Biochemist: The target is 50S ribosomal protein L29 from Rhizobiaceae. Here are the two sequences.
Target: MTEADLLREEIAELDAQIFRLKGSMNKGDNGVKLSKLAIITRLRDRCQRSLKALDRRNQEGAAA
Starting binder: MSWLTEDDRDFIRDIIELLELSSDTPETRYAIEILRDILSGKSSRRGRRKNKRLLRRLRRRRRLNREFANFYIFIIEAIDEAEQ

Predicted starting complex, target first:
């Protein structure tokens, strides 16, 4: 599995976790879910930046 | 020897916090212990090999704890890069 494949898989999993957390919000225990959501969003953003950098290098290599 | 960048440390801290907010299982406690040992900066070369081996064991169990399995991949890769 390539590094890009791992990043895409991780981003898809993190997006699914974000969707589930947002859908499971309720009145009484959102504190933990909000903390998880903040962390997962930060991790997802790191993966996305890495994937963009990888994709840019691949396009530049193909153009050469 | 600087085998972890500050960005790597922040990533590991985020994973520890997420594991602490997740199910309290022997697997999550064990992963947290390994990650904290890595952050301490006191690991010898032998200790880093042990921690890498333990993280690989946890990665092999990722289908049992699917929510967080892929984070171990990034940690193992960071350790591998640091040891080059």
């Amino acid at each position: 599995m390539t590094e890009a494949d791992l990043l895409r898989e991780e981003i898809a999993e993190l997006d699914a976790q974000i969707f589930r957390l947002k859908g499971s919000m309720n009145k009484g225990d959102n504190g933990v879910k909000l903390s998880k959501l903040a962390i997962i969003t930060r991790l997802r953003d790191r993966c996305q930046r890495s994937l963009k950098a990888l994709d840019r290098r691949n396009q530049e290599g193909a153009a050469a | 020897m600087s085998w972890l960048t500050e960005d790597d440390r922040d990533f590991i801290r985020d994973i520890i916090e997420l594991l602490e907010l997740s199910s309290d299982t022997p697997e999550t406690r064990y992963a947290i212990e390994i990650l904290r040992d890595i952050l301490s900066g006191k690991s010898s070369r032998r200790g880093r090999r042990k921690n890498k081996r333990l993280l690989r064991r946890l990665r092999r169990r990722r289908r049992l704890n699917r929510e967080f399995a892929n984070f171990y991949i990034f940690i193992i890769e960071a350790i591998d890069e640091a040891e080059q």
Both the structures and the verdicts on whether a change strengthens, weakens or preserves binding come from computation, not from experiment. The first mutant pairs L to K at position 21 with E to W at position 67. Label it as gain, loss or neutral with respect to binding.

Structural biologist: On helix 1, the binder's L21 rests against the target's S35 and K36. On helix 4, its E67 only grazes the target's E13 and Q17. Predicted label: loss. The model finds no trustworthy placement for either new side chain. One plausible factor is that K21 brings a positive charge towards the target's K36, but the two replacements are not separated.

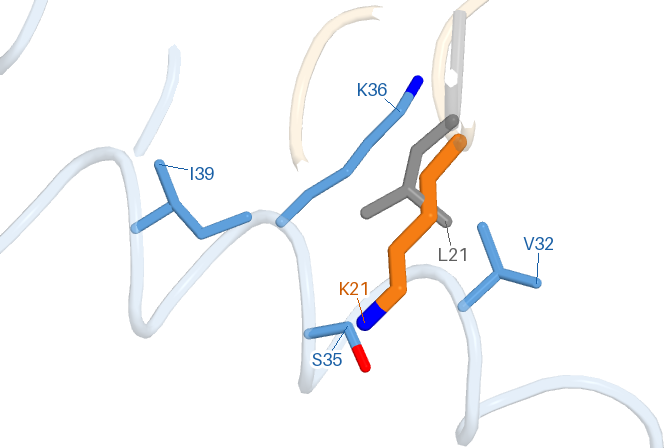
L to K at position 21, old side chain gray and new one orange, laid onto the earlier pose beside the target's V32, S35, K36 and I39 in blue. The close-ups each come from a single predicted structure, whose polar contacts are dashed; the description keeps to bonds found in a majority of the models.

Biochemist: So the start remains the current lead. Next is F to H at position 11, on helix 1, where F11 lies against the target's L43 and R46. How does this mutant fare?

Structural biologist: It fares better, by prediction, and becomes the current lead. H11 keeps both neighbours and adds a hydrogen bond to the target's R46. The binder also shifts: I15 now reaches the target's L43, while N70, F71 and F74 lose contacts on helix 4. A polar ring that can both stack and hydrogen-bond probably suits this mixed spot, and no other replacement shares the credit.

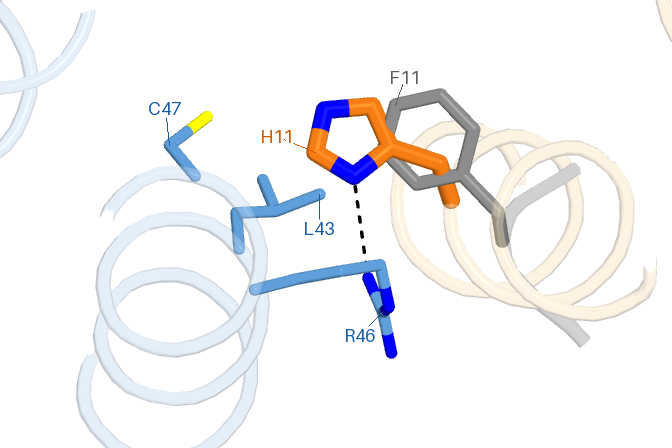
F to H at position 11, with the target's L43, R46 and C47.

Biochemist: Now L to P at position 18, with E to D at position 83. Would that make the binder better?

Structural biologist: L18 is a helix 1 residue covering the target's K36 and I40, and E83 sits at the edge, near K36. Probably not; the mutant is predicted to be far worse. Its modelled position is too uncertain to read new contacts. Proline tends to break helices, which is a likely problem in the middle of helix 1, though E83D came along too.

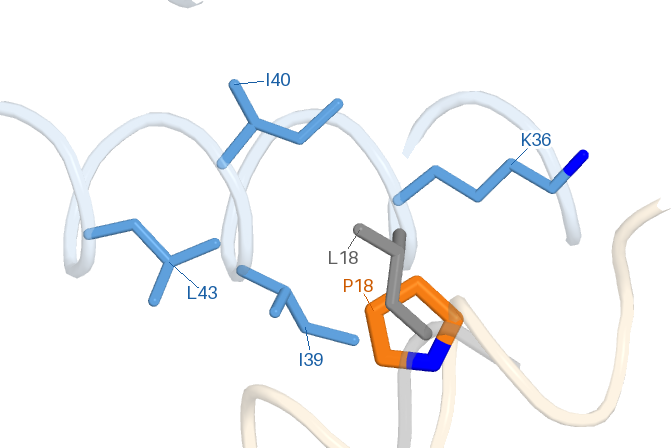
L to P at position 18, laid onto the earlier pose, with the target's K36, I39, I40 and L43.

Biochemist: The lead stands. True or false: L to S at position 21, together with E to Q at position 83, makes a weaker binder? L21 still touches the target's S35 and K36, and E83 still hovers near K36.

Structural biologist: True, it is expected to become much weaker. Neither new side chain has a dependable position. Serine is small and polar, so it probably gives up the greasy surface that leucine offers, although the change at 83 may contribute.

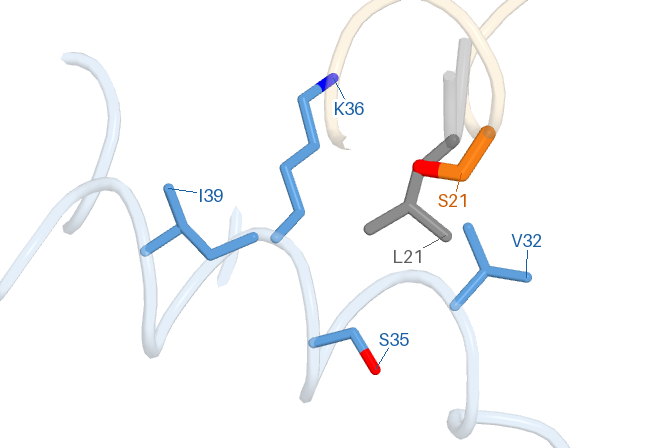
L to S at position 21, with the target's V32, S35, K36 and I39.

Biochemist: Then keep that site greasy but small: L to A at position 21, plus I to A at position 76. I76, on helix 4, packs against the target's Q17 and hydrogen-bonds to it through its backbone. Gain, loss or neutral?

Structural biologist: Loss, and a large one by prediction. Again the interface cannot be modelled with confidence. Both replacements trim away nonpolar bulk, which may be the shared fault, but nothing here says which matters more.

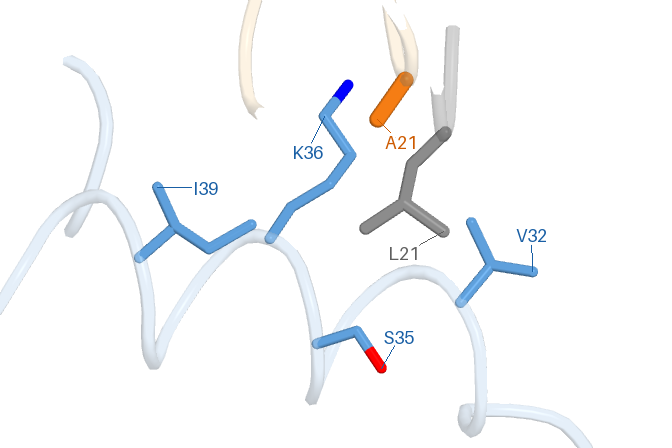
L to A at position 21, with the target's V32, S35, K36 and I39.

Biochemist: Same lead, new site: D to S at position 14, with L to K at position 58. How does it fare?

Structural biologist: D14 forms salt bridges with the target's R42 and R46 and lies against I39 and L43. L58, on helix 3, has no lasting contact with the target. The mutant fares far worse in the predictions, with no reliable pose. Serine carries no charge to offer two arginines, which is the likeliest reason.

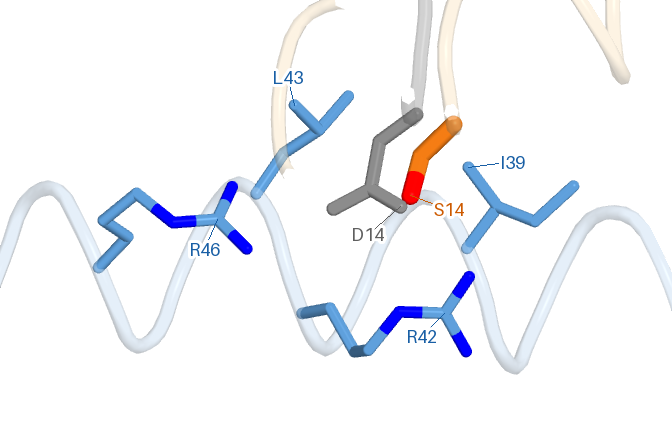
D to S at position 14, laid onto the earlier pose, with the target's I39, R42, L43 and R46.

Biochemist: Next, R to W at position 59 and R to H at position 62. R59 touches nothing on the target, while R62, in a loop, pairs with the target's E9. Would this make the binder better?

Structural biologist: Probably not; it looks worse in the model. W59 only brushes the target's L6, and H62 finds no partner. The binder shifts, so that D7 pairs with the target's R46 and N70 meets E10, yet these gains don't rescue it. Losing the charge pair with E9 may hurt, but that is tentative.

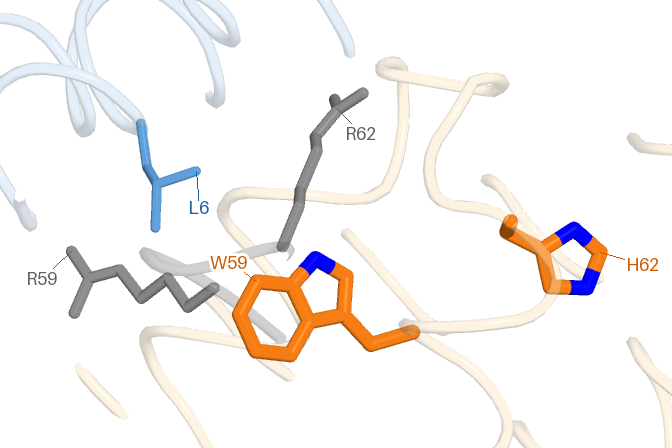
R to H at position 62 and R to W at position 59, the old binder laid onto the new pose, with the target's L6.

Biochemist: True or false: D to E at position 10 with R to K at position 61 gives a weaker binder? D10 barely reaches the target's R46, and R61 faces away from the target.

Structural biologist: False; predicted binding barely shifts, so the lead is kept. E10 makes the same faint contact, and K61 makes none. The pose moves and R62 loses its salt bridge with the target's E9, so that pair alone doesn't seem decisive.

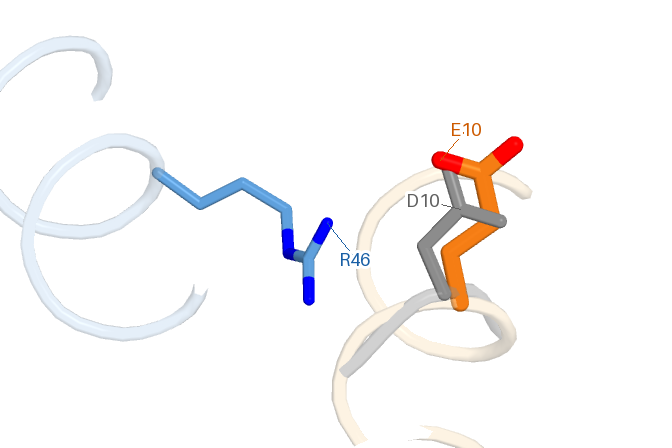
D to E at position 10, with the target's R46.

Biochemist: On helix 4, take F to R at position 71 and F to Y at position 74. In the current lead, neither phenylalanine holds a steady contact. Gain, loss or neutral?

Structural biologist: Predicted gain, and a new lead. R71 forms a salt bridge with the target's E10, while Y74 settles against E3 and L6. N65 also gains a hydrogen bond to E13, though E67 ends up near the like-charged E9. Positive charge probably suits this acidic face, but the two replacements share the credit.

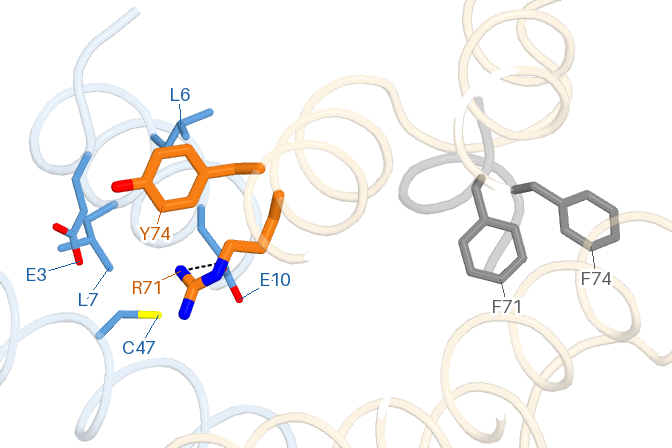
F to R at position 71 and F to Y at position 74, the old binder laid onto the new pose, with the target's E3, L6, L7, E10 and C47.

Biochemist: Back to position 21, this time L to F, with F to N at position 68. F68 covers the target's E10 and L14. How does it fare?

Structural biologist: It fares worse, according to the model. F21 actually touches more of the target, adding V32 and I39 to S35 and K36. N68, however, touches nothing, and N65 lets go of E13. The lost aromatic surface at 68 may outweigh the gain at 21, but the pair can't be untangled.

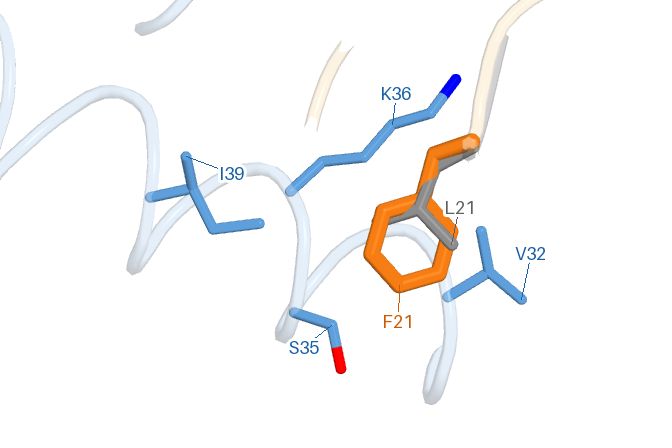
L to F at position 21, with the target's V32, S35, K36 and I39.

Biochemist: Would D to E at position 14 and L to F at position 18 help? D14 still bridges the target's R42 and R46, and L18 still covers K36 and I40.

Structural biologist: Probably not; it is predicted to be far worse. The pose is lost, so there are no contacts to interpret. Charge is kept at 14 and greasiness at 18, so those properties alone don't explain the result. Size may matter in this tightly used stretch.

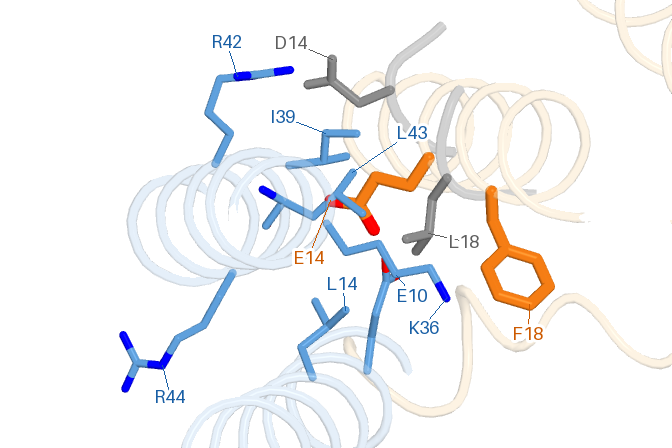
L to F at position 18 and D to E at position 14, laid onto the earlier pose, with the target's E10, L14, K36, I39, R42, L43 and R44.

Biochemist: A single replacement, then: N to L at position 65, in the loop before helix 4. N65 hydrogen-bonds to the target's E13. True or false: this weakens the binder?

Structural biologist: False; its predicted binding hardly changes, and the lead stays. L65 loses the contact with E13 altogether, so that hydrogen bond seems to contribute little overall.

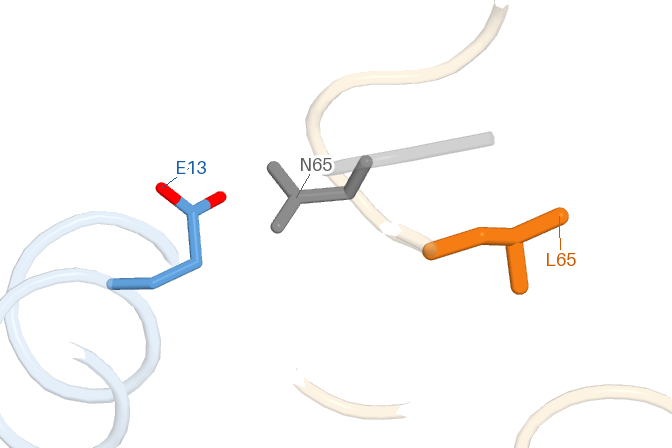
N to L at position 65, with the target's E13.

Biochemist: D to E at position 10 returns, now with E to D at position 27. D10 still only skims the target's R46, and E27 touches nothing. Gain, loss or neutral?

Structural biologist: Gain, by prediction, so this mutant takes over as lead. E10 now forms a salt bridge with the target's R46, while D27 remains out of contact. The longer acidic side chain probably reaches the arginine better in this pose, though E27D isn't ruled out as a contributor.

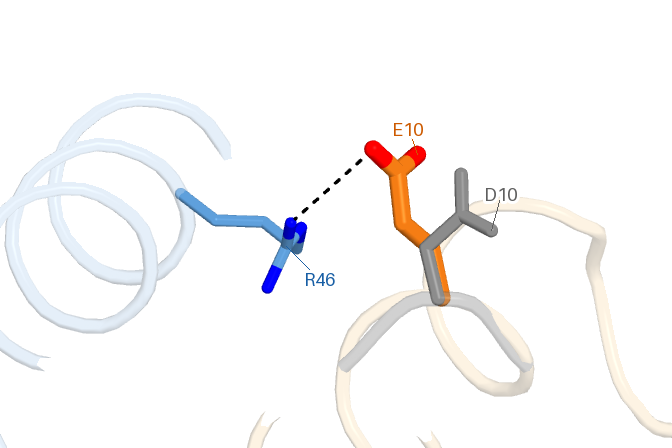
D to E at position 10, with the target's R46.

Biochemist: Near the start of the chain, try W to L at position 3 and D to N at position 7. W3 has no contact, and D7 just reaches the target's R46. How does it fare?

Structural biologist: It fares better in the predictions and becomes the current lead. N7 lies against R46 and hydrogen-bonds to the target's S50; L3 stays clear of the target. The amide's new polar contact is the likelier source, but W3L was not tested apart.

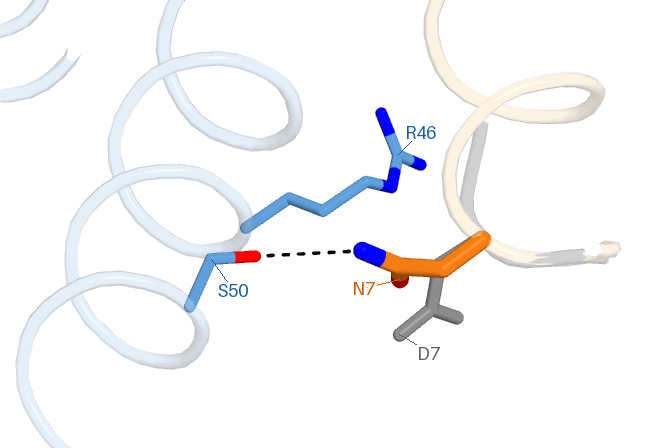
D to N at position 7, with the target's R46 and S50.

Biochemist: E67 now sits against the target's E9, E10 and E13, an apparent charge clash. Would E to M at position 67, with R to K at the non-contacting position 61, make the binder better?

Structural biologist: Probably not; it looks far worse in the model. M67 keeps only E9, and K61 still touches nothing. Removing a like charge should have helped, so the contacts don't account for the size of this drop.

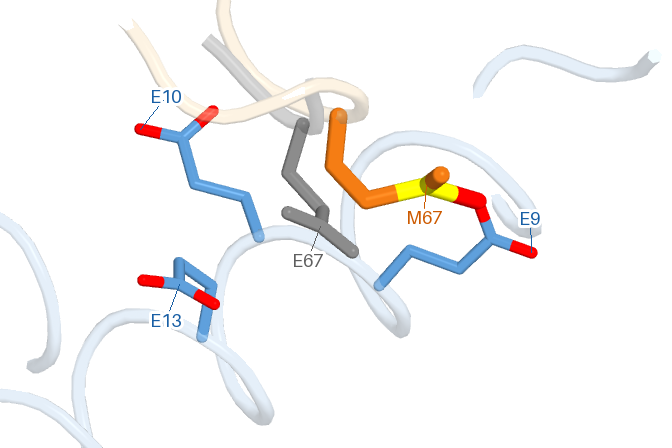
E to M at position 67, with the target's E9, E10 and E13.

Biochemist: True or false: N to D at position 7, with E to D at position 17, weakens the binder? N7 holds the target's R46 and S50; E17 packs on I39 and pairs with R42.

Structural biologist: True, it is predicted to become much weaker. D7 keeps R46 but loses the hydrogen bond to S50. D17 just grazes I39 and drops its salt bridge, probably because it is shorter. Either change could be responsible.

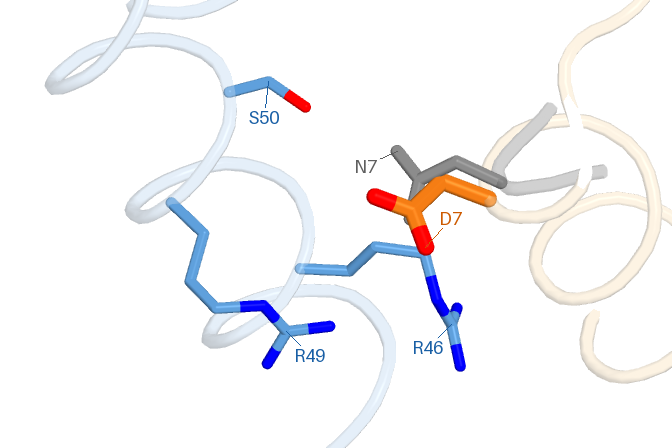
N to D at position 7, with the target's R46, R49 and S50.

Biochemist: Last, E to P at position 10 and N to S at position 70. The binder's E10 lies near the target's R46, and N70 lightly meets L6 and E9. Gain, loss or neutral?

Structural biologist: Loss, and a large one in the predictions. P10 packs on R46 but has no charge to pair with it, and S70 touches nothing. The pose shifts, and N7 and N65 lose their contacts. Proline inside helix 1 is the likely culprit, as it may have been at position 18.

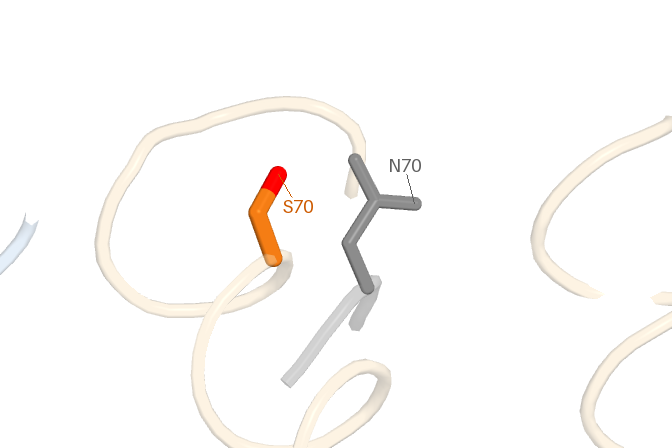
N to S at position 70, the old binder laid onto the new pose, with no target residue close enough to be drawn.

Biochemist: Which design finishes as the overall best?

Structural biologist: The mutant with L3 and N7, which also carries E10, H11, D27, R71 and Y74. It is predicted to bind far better than the start.
Final binder: MSLLTENDREHIRDIIELLELSSDTPDTRYAIEILRDILSGKSSRRGRRKNKRLLRRLRRRRRLNREFANRYIYIIEAIDEAEQ

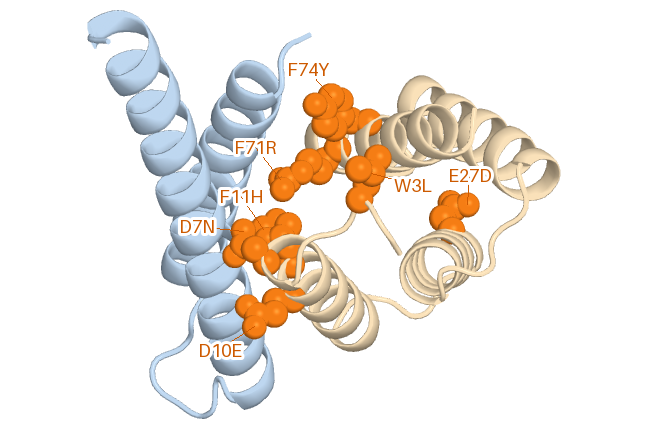
The whole final complex, target pale blue and binder pale orange, with the side chains that differ from the start as orange spheres.

Biochemist: What does this target want from a binder?

Structural biologist: The predictions favor a helix 1 that offers acids to the target's R42 and R46, and leucines beside K36 and I40. Keep D14, E17, L18 and L21: every mutant altering one of them is predicted to be worse, though always with a second replacement. At 21, lysine, serine, alanine and phenylalanine all came out behind leucine. Histidine at 11 has the clearest support, having been tested alone. Asparagine at 7 and glutamate at 10 also look favorable, with their partners' share unresolved.

Helix 4 faces the target's acidic E9, E10 and E13, so R71 makes sense there, with Y74 against E3 and L6 and F68 against L14. Position 65 tolerates change. E67 is the puzzle: it looks badly placed, yet both mutants that replace it are predicted to be worse, so leave it alone until it is tested singly. Above all, avoid proline within helix 1, and don't trade leucine for small or charged side chains at 21.